Target, a DUF2493 domain-containing protein from Eubacteriales: MQKKRREKAVKLAIVGSRTMGEEFYELLEKNVPNGVTTILSGGAKGADSLARRVAQERKIPLEEILPNYKIFGKMAPIVRNREIVQKADLVLCLWDGASPGTRNVIALCMELNKPFQLLEPEL

Starting binder, a 126-residue nanobody numbered sequentially along its chain: EVQLLESGGGLVQAGDSLRLSCAASGRTFRGRIMGWFRQAPGKEREFVAAIFGGDGSTYYADSVKGRFTISRDNAKNTVYLQMNSLKPEDTAIYYCAAIPLGVIIPPNGPDGNLYWGQGTQVTVSS

Predicted structure:
Amino acid sequence: MQKKRREKAVKLAIVGSRTMGEEFYELLEKNVPNGVTTILSGGAKGADSLARRVAQERKIPLEEILPNYKIFGKMAPIVRNREIVQKADLVLCLWDGASPGTRNVIALCMELNKPFQLLEPEL
Amino acid sequence: EVQLLESGGGLVQAGDSLRLSCAASGRTFRGRIMGWFRQAPGKEREFVAAIFGGDGSTYYADSVKGRFTISRDNAKNTVYLQMNSLKPEDTAIYYCAAIPLGVIIPPNGPDGNLYWGQGTQVTVSS
Repeated sequence: MQKKRREKAVKLAIVGSRTMGEEFYELLEKNVPNGVTTILSGGAKGADSLARRVAQERKIPLEEILPNYKIFGKMAPIVRNREIVQKADLVLCLWDGASPGTRNVIALCMELNKPFQLLEPEL
Repeated sequence: EVQLLESGGGLVQAGDSLRLSCAASGRTFRGRIMGWFRQAPGKEREFVAAIFGGDGSTYYADSVKGRFTISRDNAKNTVYLQMNSLKPEDTAIYYCAAIPLGVIIPPNGPDGNLYWGQGTQVTVSS
């Protein structure tokens, strides 16, 4: 009799700067590991649009976690970023070296002991 | 390769200040994110502070906000942790860490891709 093993769920957060256009898709896509079962993103432009494309091309379910301004007001993006990091098994950060939102995610990964990978475009 | 060397630890009394230094060597360590972590006996390593190489933005764990200051000197390839108003619960081995590009970084795992120093002991007596 063969033993069946359940596939582990692996949630990959893809986050990054709003300045990350389609020219950075190849950098992002080649760093997405095999075995990802869900992609998490923030639902914005730039890196989040690239996350949407990765999910579409690899046929991986996408969960977009949007800020709840009605409940959290000005803190909504910060609260949303924490939720993304908490839910993820791994965080890919596509960062332009400047954007404060992506810095916040990197800091949260360190604070919450969440594995992450930092991708910076050349030039 | 990057090598990190922490210094400046010691035995102090509660309320004292102490400054830790982390000298980095190696050719790939520029414009990167540096951090301090600490490990108290019987506990996992925990995040203390980080500094981002681009604009110098800093982040702190809640337990040290307002008391600790992270800074860096790019000319010396050195990161500092100024620790003021020390408490007995700050007693730990303090580790400097570097965050490389393109590798997975498990901040608290033994198999992490963070480059860690040897650590420097800070002991705060009451």

The site spans a target helix running from Arg103 to Glu111, the turn after it, and a strand formed by Phe116, Gln117 and Leu118. The binder meets the helix mainly with CDR2 and its framework, while CDR3 lies along the turn and strand. All structures and binding effects here are predicted by computation, and none is measured. Each round makes replacements in the template, the best design so far, and is judged against it.

Round 1 makes I105G/P106I in CDR3. Binder Ile105 rests against target Phe116 and shares a backbone hydrogen bond with it, while Pro106 has no lasting contact. Probably, the pair leaves the binder binding less tightly, and it is dropped. The variant has no reliable pose. Glycine would remove the side-chain packing, and both replacements could loosen the loop.

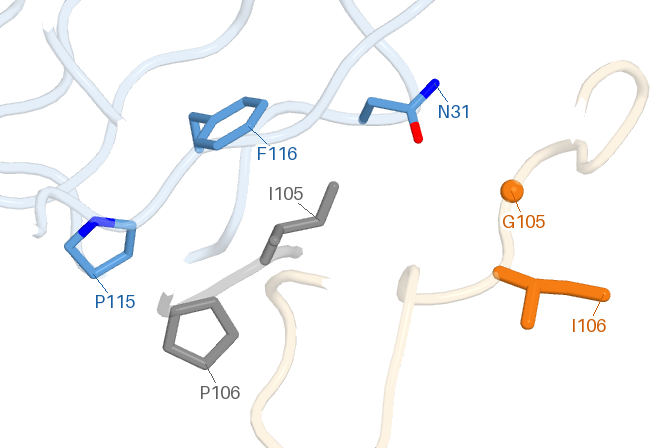
I105G/P106I laid onto the earlier pose near target Pro115 and Phe116, with old side chains gray, new ones orange and target residues blue. The close-ups each come from a single predicted structure, whose polar contacts are dashed; only those that persist from model to model count as bonds in the text.

Round 2 makes I33L/D55Y. Ile33 in CDR1 leans on target Ile106, and Asp55 in CDR2 forms a salt bridge with target Arg103. Predicted binding is far worse than the template's, so neither is kept. No dependable pose emerges. The altered branching at 33 or the bulky ring at 55 may fit poorly, but their effects cannot be separated.

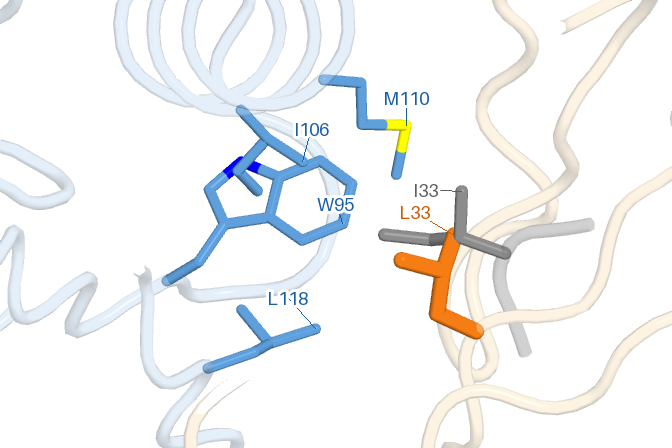
I33L with target Trp95, Ile106, Met110 and Leu118.

Round 3 makes F52Y/P100L. Phe52 in CDR2 nestles among target Trp95, Arg103 and Ile106, and Pro100 in CDR3 grazes target Leu118. The computed change in binding is a large decrease, and the template stands. With the pose uncertain, a crowded tyrosine hydroxyl and a less rigid CDR3 are both possible explanations.

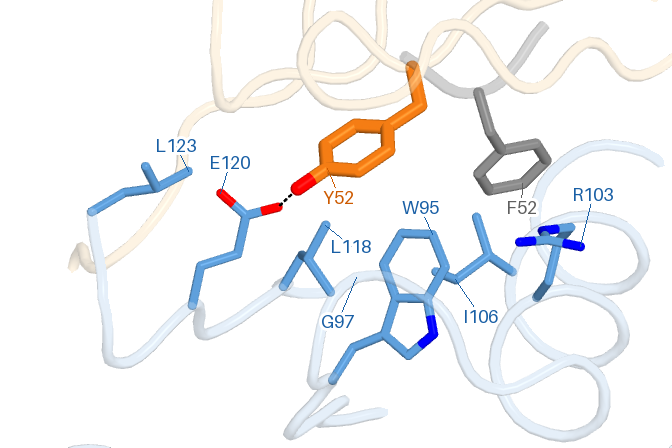
F52Y with target Trp95, Arg103 and Ile106 among its neighbors.

Round 4 makes P107W. Binder Pro107 sits against the target turn at Asn113, Lys114 and Pro115. The replacement is expected to weaken the complex and is set aside. The variant cannot be placed with confidence. The turn seems to suit a small ring that also constrains the binder's backbone, and tryptophan offers neither feature.

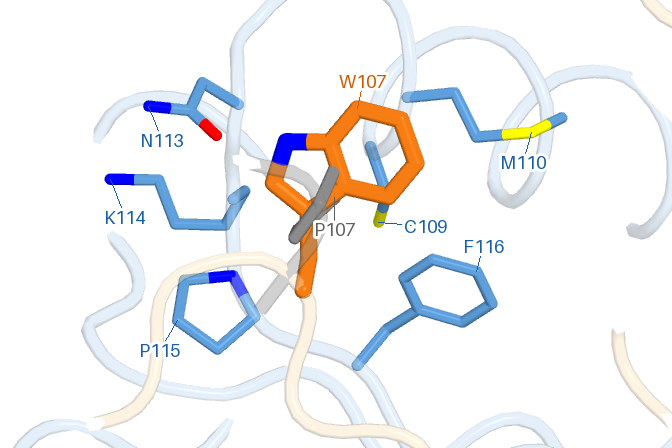
P107W laid onto the earlier pose, beside target Asn113, Lys114, Pro115 and Phe116.

Round 5 makes F52D/N108L. Binder Phe52 contacts target Trp95, Arg103 and Ile106, and the backbone of Asn108 in CDR3 hydrogen-bonds to target Asn113. The pair probably leaves the binder holding far less tightly, and it is discarded. No trustworthy pose is found. Trading an aromatic ring for a short, charged group in largely nonpolar surroundings is a plausible cost, though Leu108 may contribute.

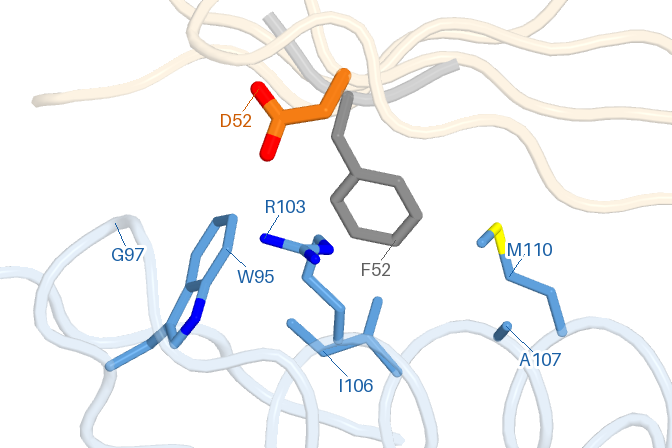
F52D laid onto the earlier pose, with target Trp95, Arg103 and Ile106.

Round 6 makes I99A. Ile99 in CDR3 touches target Met110 and Phe116, spanning helix and strand. Modelled binding is far worse than the template's, so isoleucine stays. The variant lacks a credible pose. Alanine is probably too short to fill the hydrophobic space between these parts of the target.

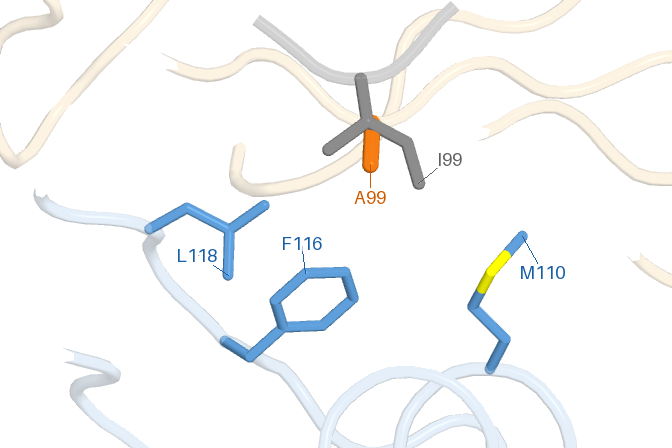
I99A with target Met110, Phe116 and Leu118.

Round 7 makes L101Y/N108S in CDR3. Leu101 lies against target Leu118 and Glu120, and Asn108 has its backbone hydrogen bond to target Asn113. The predicted change in binding is an increase, and this variant becomes the template. Tyr101 keeps those neighbors and adds target Leu119, while Ser108 has no persistent contact. Binder Phe52 gains target Met110, and Ser57 loses a hydrogen bond to target Arg103. The broader ring may cover the strand's end better, although it is not tested alone.

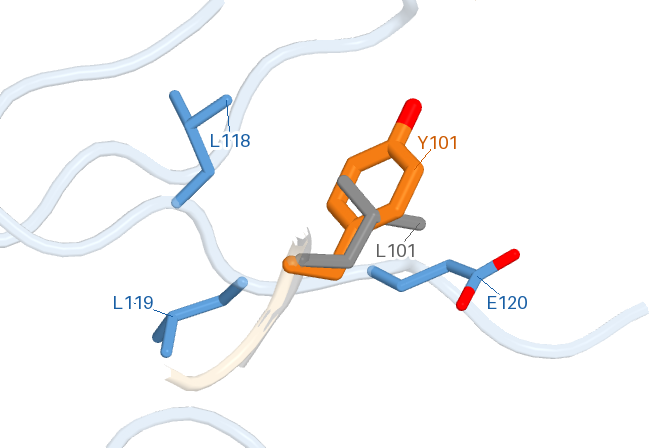
L101Y with target Leu118, Leu119 and Glu120.

Round 8 makes V103R. Val103 in CDR3 only brushes target Phe116 and Gln117. The replacement is expected to weaken the complex greatly and is not kept. The arginine touches the same residues and Leu118 just as lightly, and binder Phe52 loses target Met110. These shifts hardly explain so large an effect, and valine may matter for the loop's own shape.

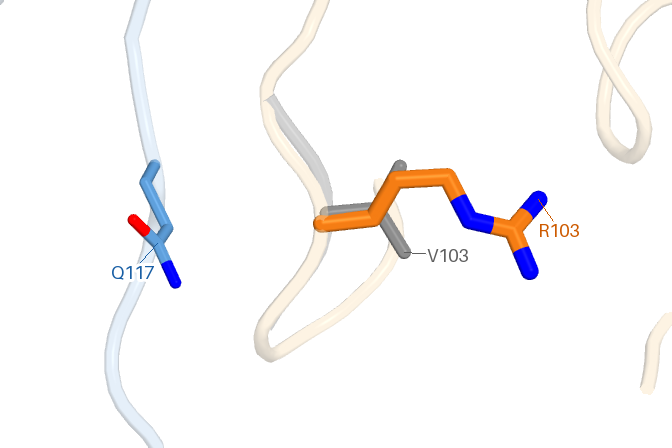
V103R beside target Gln117.

Round 9 makes I33V/G109D. Binder Ile33 contacts target Ile106 in the starting design, and Gly109 in CDR3 has no regular partner. Probably, the binder now binds far less tightly, so the template is unchanged. The pose is unresolved. Valine could leave a gap, or aspartate could disfavor a backbone bend that glycine allows.

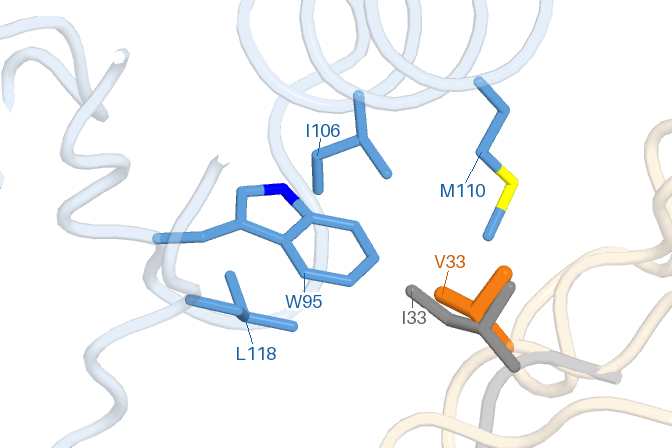
I33V with target Trp95, Ile106, Met110 and Leu118.

Round 10 makes G53L. Gly53 in CDR2 has no sustained contact with the target. Predicted binding is on par with the template's, and glycine is retained. Leucine finds no partner either, which likely explains the tolerance. Elsewhere, binder Arg32 reaches target Trp95, and Ile99 slips off target Met110.

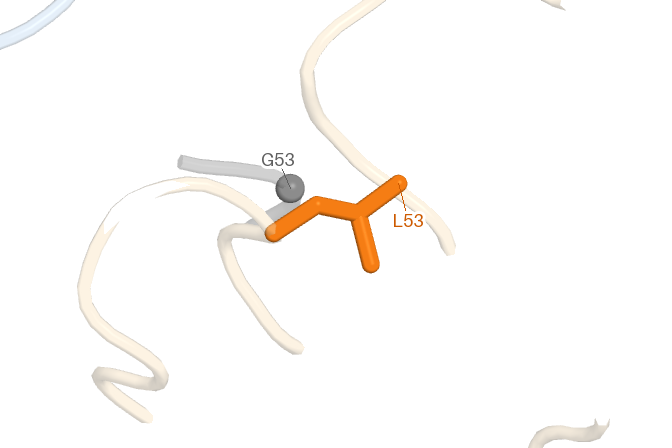
G53L, with no target residue near enough to draw.

Round 11 makes R32P/S57I. Arg32 in CDR1 has no stable contact in the template, and Ser57 in CDR2 rests against target Arg103. The computed change in binding is an increase, and both replacements carry forward. Pro32 meets target Leu118 and Ile57 stays against Arg103, although binder Ile99 loses target Met110. Proline may add nonpolar contact and steady CDR1, but the credit belongs to the pair.

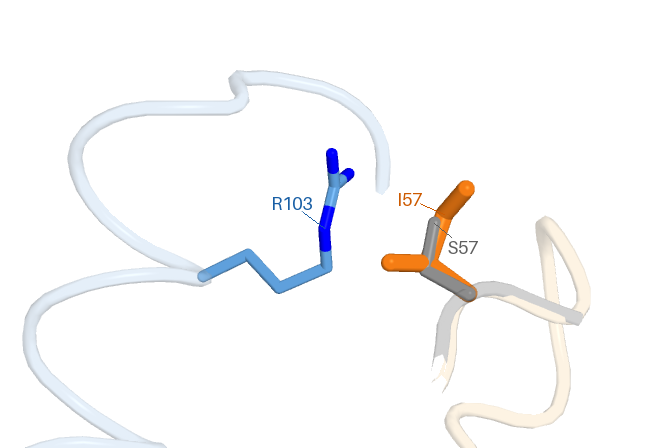
S57I beside target Arg103.

Round 12 makes P106R. Binder Pro106 now skims target Pro115. The replacement is expected to strengthen the complex and enters the template. Arg106 packs properly against Pro115, binder Ile99 regains target Met110, and Pro107 adds target Met110 and Phe116. No salt bridge appears, so the benefit may come from CDR3 settling more closely onto the target.

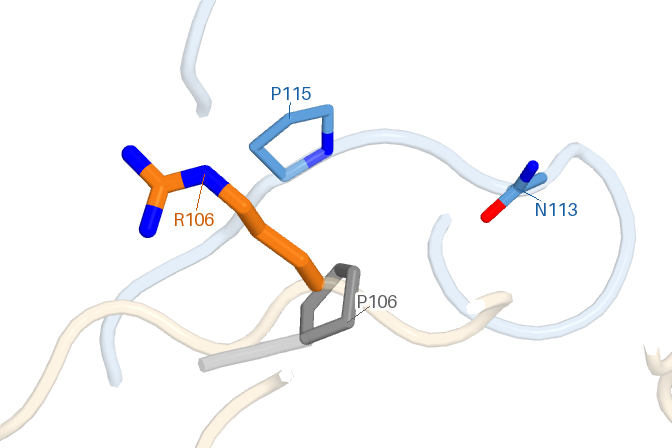
P106R with target Asn113 and Pro115.

Round 13 makes V103N/P107Q. Binder Val103 lightly touches the target strand, and Pro107 contacts target Met110, Asn113, Lys114 and Phe116. The pair probably leaves the binder binding far less tightly and is dropped. Asn103 remains peripheral. Gln107 hydrogen-bonds to Asn113 and the Met110 backbone but gives up most of proline's packing. Binder Ser108 also loses hydrogen bonds to Asn113 that it has acquired in the template. The new polar contacts apparently do not repay these losses, though Asn103 may carry its own cost.

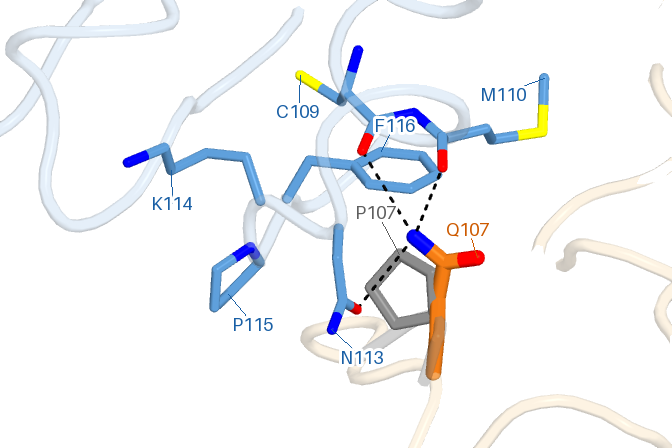
P107Q with target Met110, Asn113, Lys114 and Phe116.

Round 14 makes I57G/S108R. Binder Ile57 lies against target Arg103, and Ser108 hydrogen-bonds to target Asn113 through backbone and side chain. Modelled binding is better than the template's, and the variant takes its place. Gly57 scarcely reaches Arg103, while Arg108 keeps the backbone bond and packs against Asn113. Binder Asp55 gains target Trp95 and a backbone hydrogen bond with Gly97, Ile33 gains target Leu118, and Tyr59 leaves target Arg103 and Asn104. Removing bulk may let CDR2 reseat, but neither replacement is isolated.

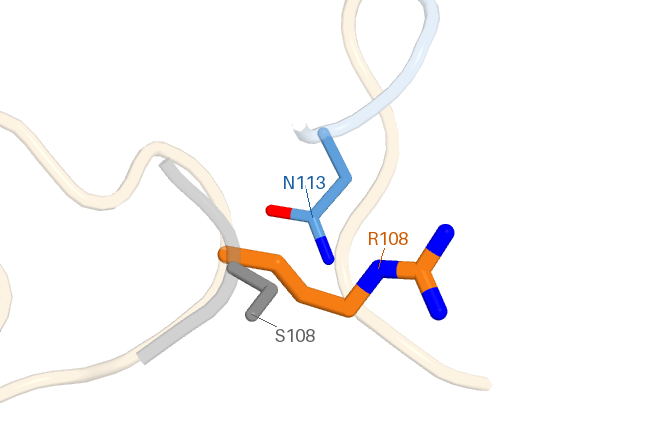
S108R beside target Asn113.

Round 15 makes P100I/P107G. Binder Pro100 grazes target Leu118, and Pro107 fits against target Met110, Asn113, Lys114 and Phe116. The predicted change in binding is a steep decrease, so both prolines stay. Ile100 has no lasting contact, and Gly107 merely brushes Asn113. Binder Ala50 picks up target Met110, while Ile33 loses Leu118. Lost packing at 107 and a more flexible loop could both contribute.

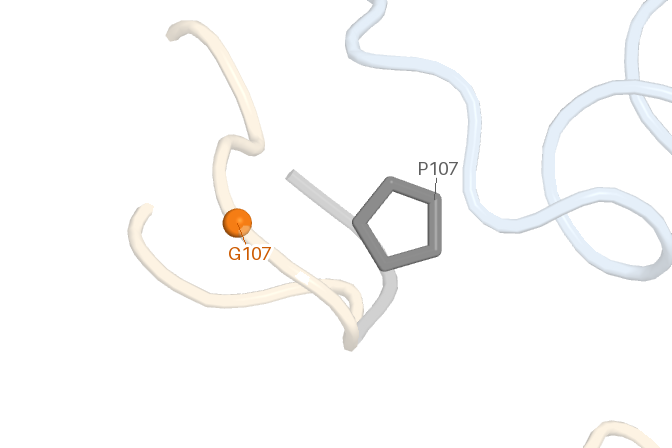
P107G with the old binder laid onto the new pose and no target residue near enough to draw.

Round 16 makes R106L/R108E. Binder Arg106 rests on target Pro115, and Arg108 contacts target Asn113 through packing and a backbone hydrogen bond. The pair is expected to weaken the complex severely and is discarded. Both new side chains keep those neighbors, but the hydrogen bond disappears. Turning this stretch from positive to negative may also be unfavorable near a site bearing several glutamates, though no direct repulsion shows up.

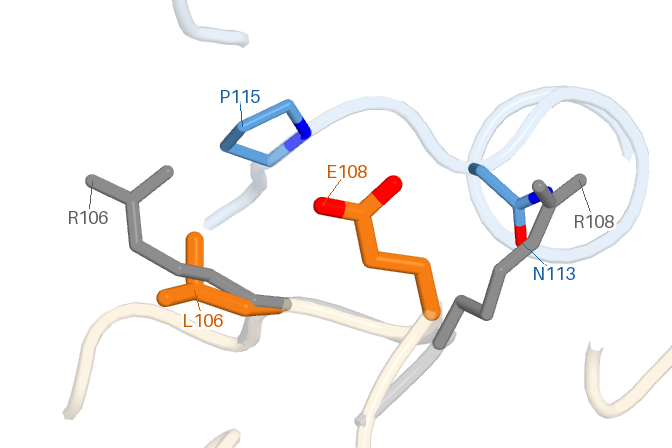
R106L/R108E with target Asn113 and Pro115.

Round 17 makes D55T. Binder Asp55 touches target Trp95, forms a salt bridge with Arg103 and shares a backbone hydrogen bond with Gly97. Probably, the binder binds about as tightly as before, and the template keeps aspartate. Thr55 trades all those contacts for packing against target Ala98, and binder Ile33 regains target Ile106. The salt bridge therefore seems dispensable, perhaps because the new packing compensates.

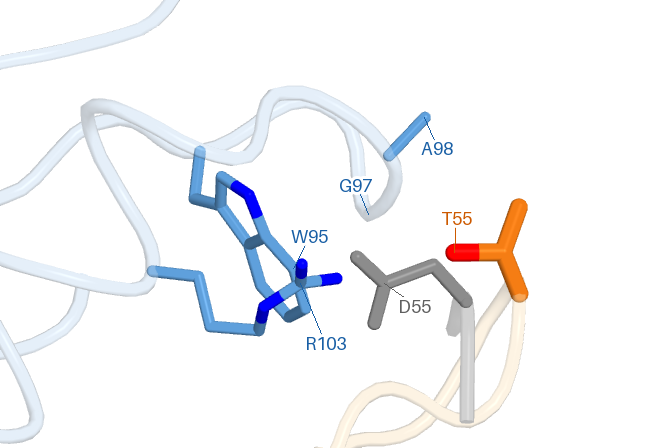
D55T with target Trp95, Gly97, Ala98 and Arg103.

Round 18 makes G54P/G102Y. Gly54 in CDR2 lightly touches target Trp95 and Gly97, and the backbone of Gly102 in CDR3 hydrogen-bonds to target Gln117 and Leu118. Predicted binding is far worse than the template's, and neither is adopted. Pro54 has no steady partner. Tyr102 keeps the Leu118 bond, contacts target Leu27, Leu119 and Glu120, and bonds to the Glu120 backbone, but loses Gln117. Binder Asp55 loses Trp95 and Gly97, Ile33 shifts from Leu118 to Ile106, and Phe37 gains target Met110. Either loop may need its glycine to sit closely, despite the added contacts.

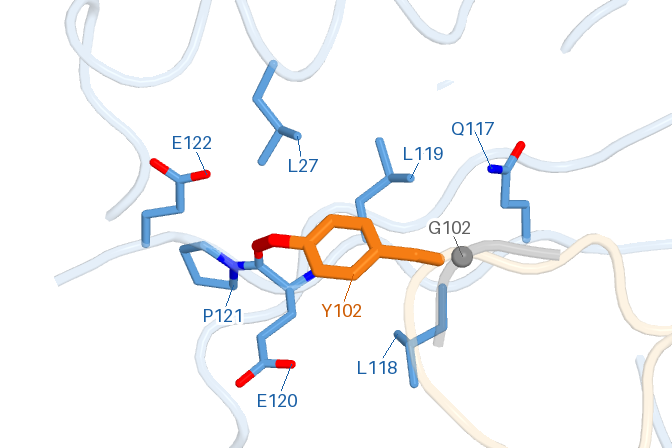
G102Y with target Leu27, Gln117, Leu118, Leu119 and Glu120.

The best design is the round 14 template, which carries R32P/S57G/L101Y/P106R/N108R relative to the start. It is predicted to bind far better than the starting nanobody, with a confidently modelled interface.

Its sequence: EVQLLESGGGLVQAGDSLRLSCAASGRTFRGPIMGWFRQAPGKEREFVAAIFGGDGGTYYADSVKGRFTISRDNAKNTVYLQMNSLKPEDTAIYYCAAIPYGVIIRPRGPDGNLYWGQGTQVTVSS

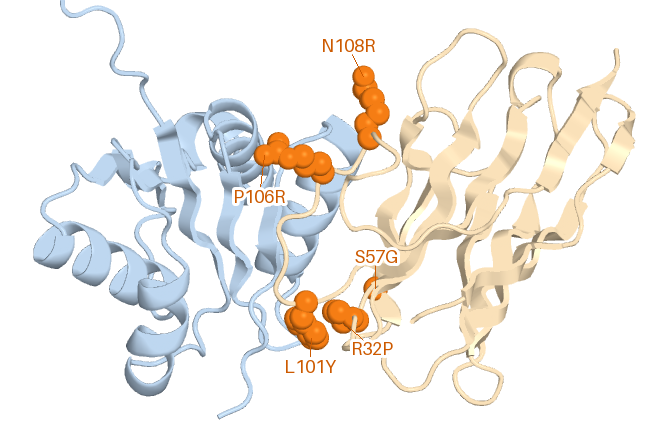
The final complex, with the target pale blue, the binder pale orange and side chains that differ from the start as orange spheres.

The predictions favor a binder that covers the target's helix and strand with hydrophobic side chains while pairing its CDR3 backbone with that strand. Binder Ile99 bridges target Met110 and Phe116, and shortening it to alanine is costly on its own. Phe52 covers target Trp95, Arg103, Ile106 and Ala107, and Ile33 covers Met110 and Leu118. Both look worth keeping, although they are only replaced in pairs. Binder Gly102 and Ile105 supply backbone hydrogen bonds to target Leu118 and Phe116.

At the target turn, the predictions favor compact, rigid Pro107 flanked by arginines, with direct evidence for Arg106 and shared evidence for Arg108. Tyr101 and Pro32 against target Leu118, and a side-chain-free Gly57, each arrive in a favorable pair. At the rim, binder Arg30 forms salt bridges with target Glu120 and Glu122, and Phe47 and Tyr59 meet Glu111, but these positions are untested.

Binder position 53 tolerates leucine and 55 tolerates threonine, without a predicted gain. The predictions disfavor a bulky residue at 107 and arginine in place of Val103. On the weaker evidence of paired replacements, they also disfavor removing Pro100, replacing the glycines at 54, 102 and 109, and making the 106 to 108 stretch acidic. Extra contacts appear to help only when the loops keep their fit.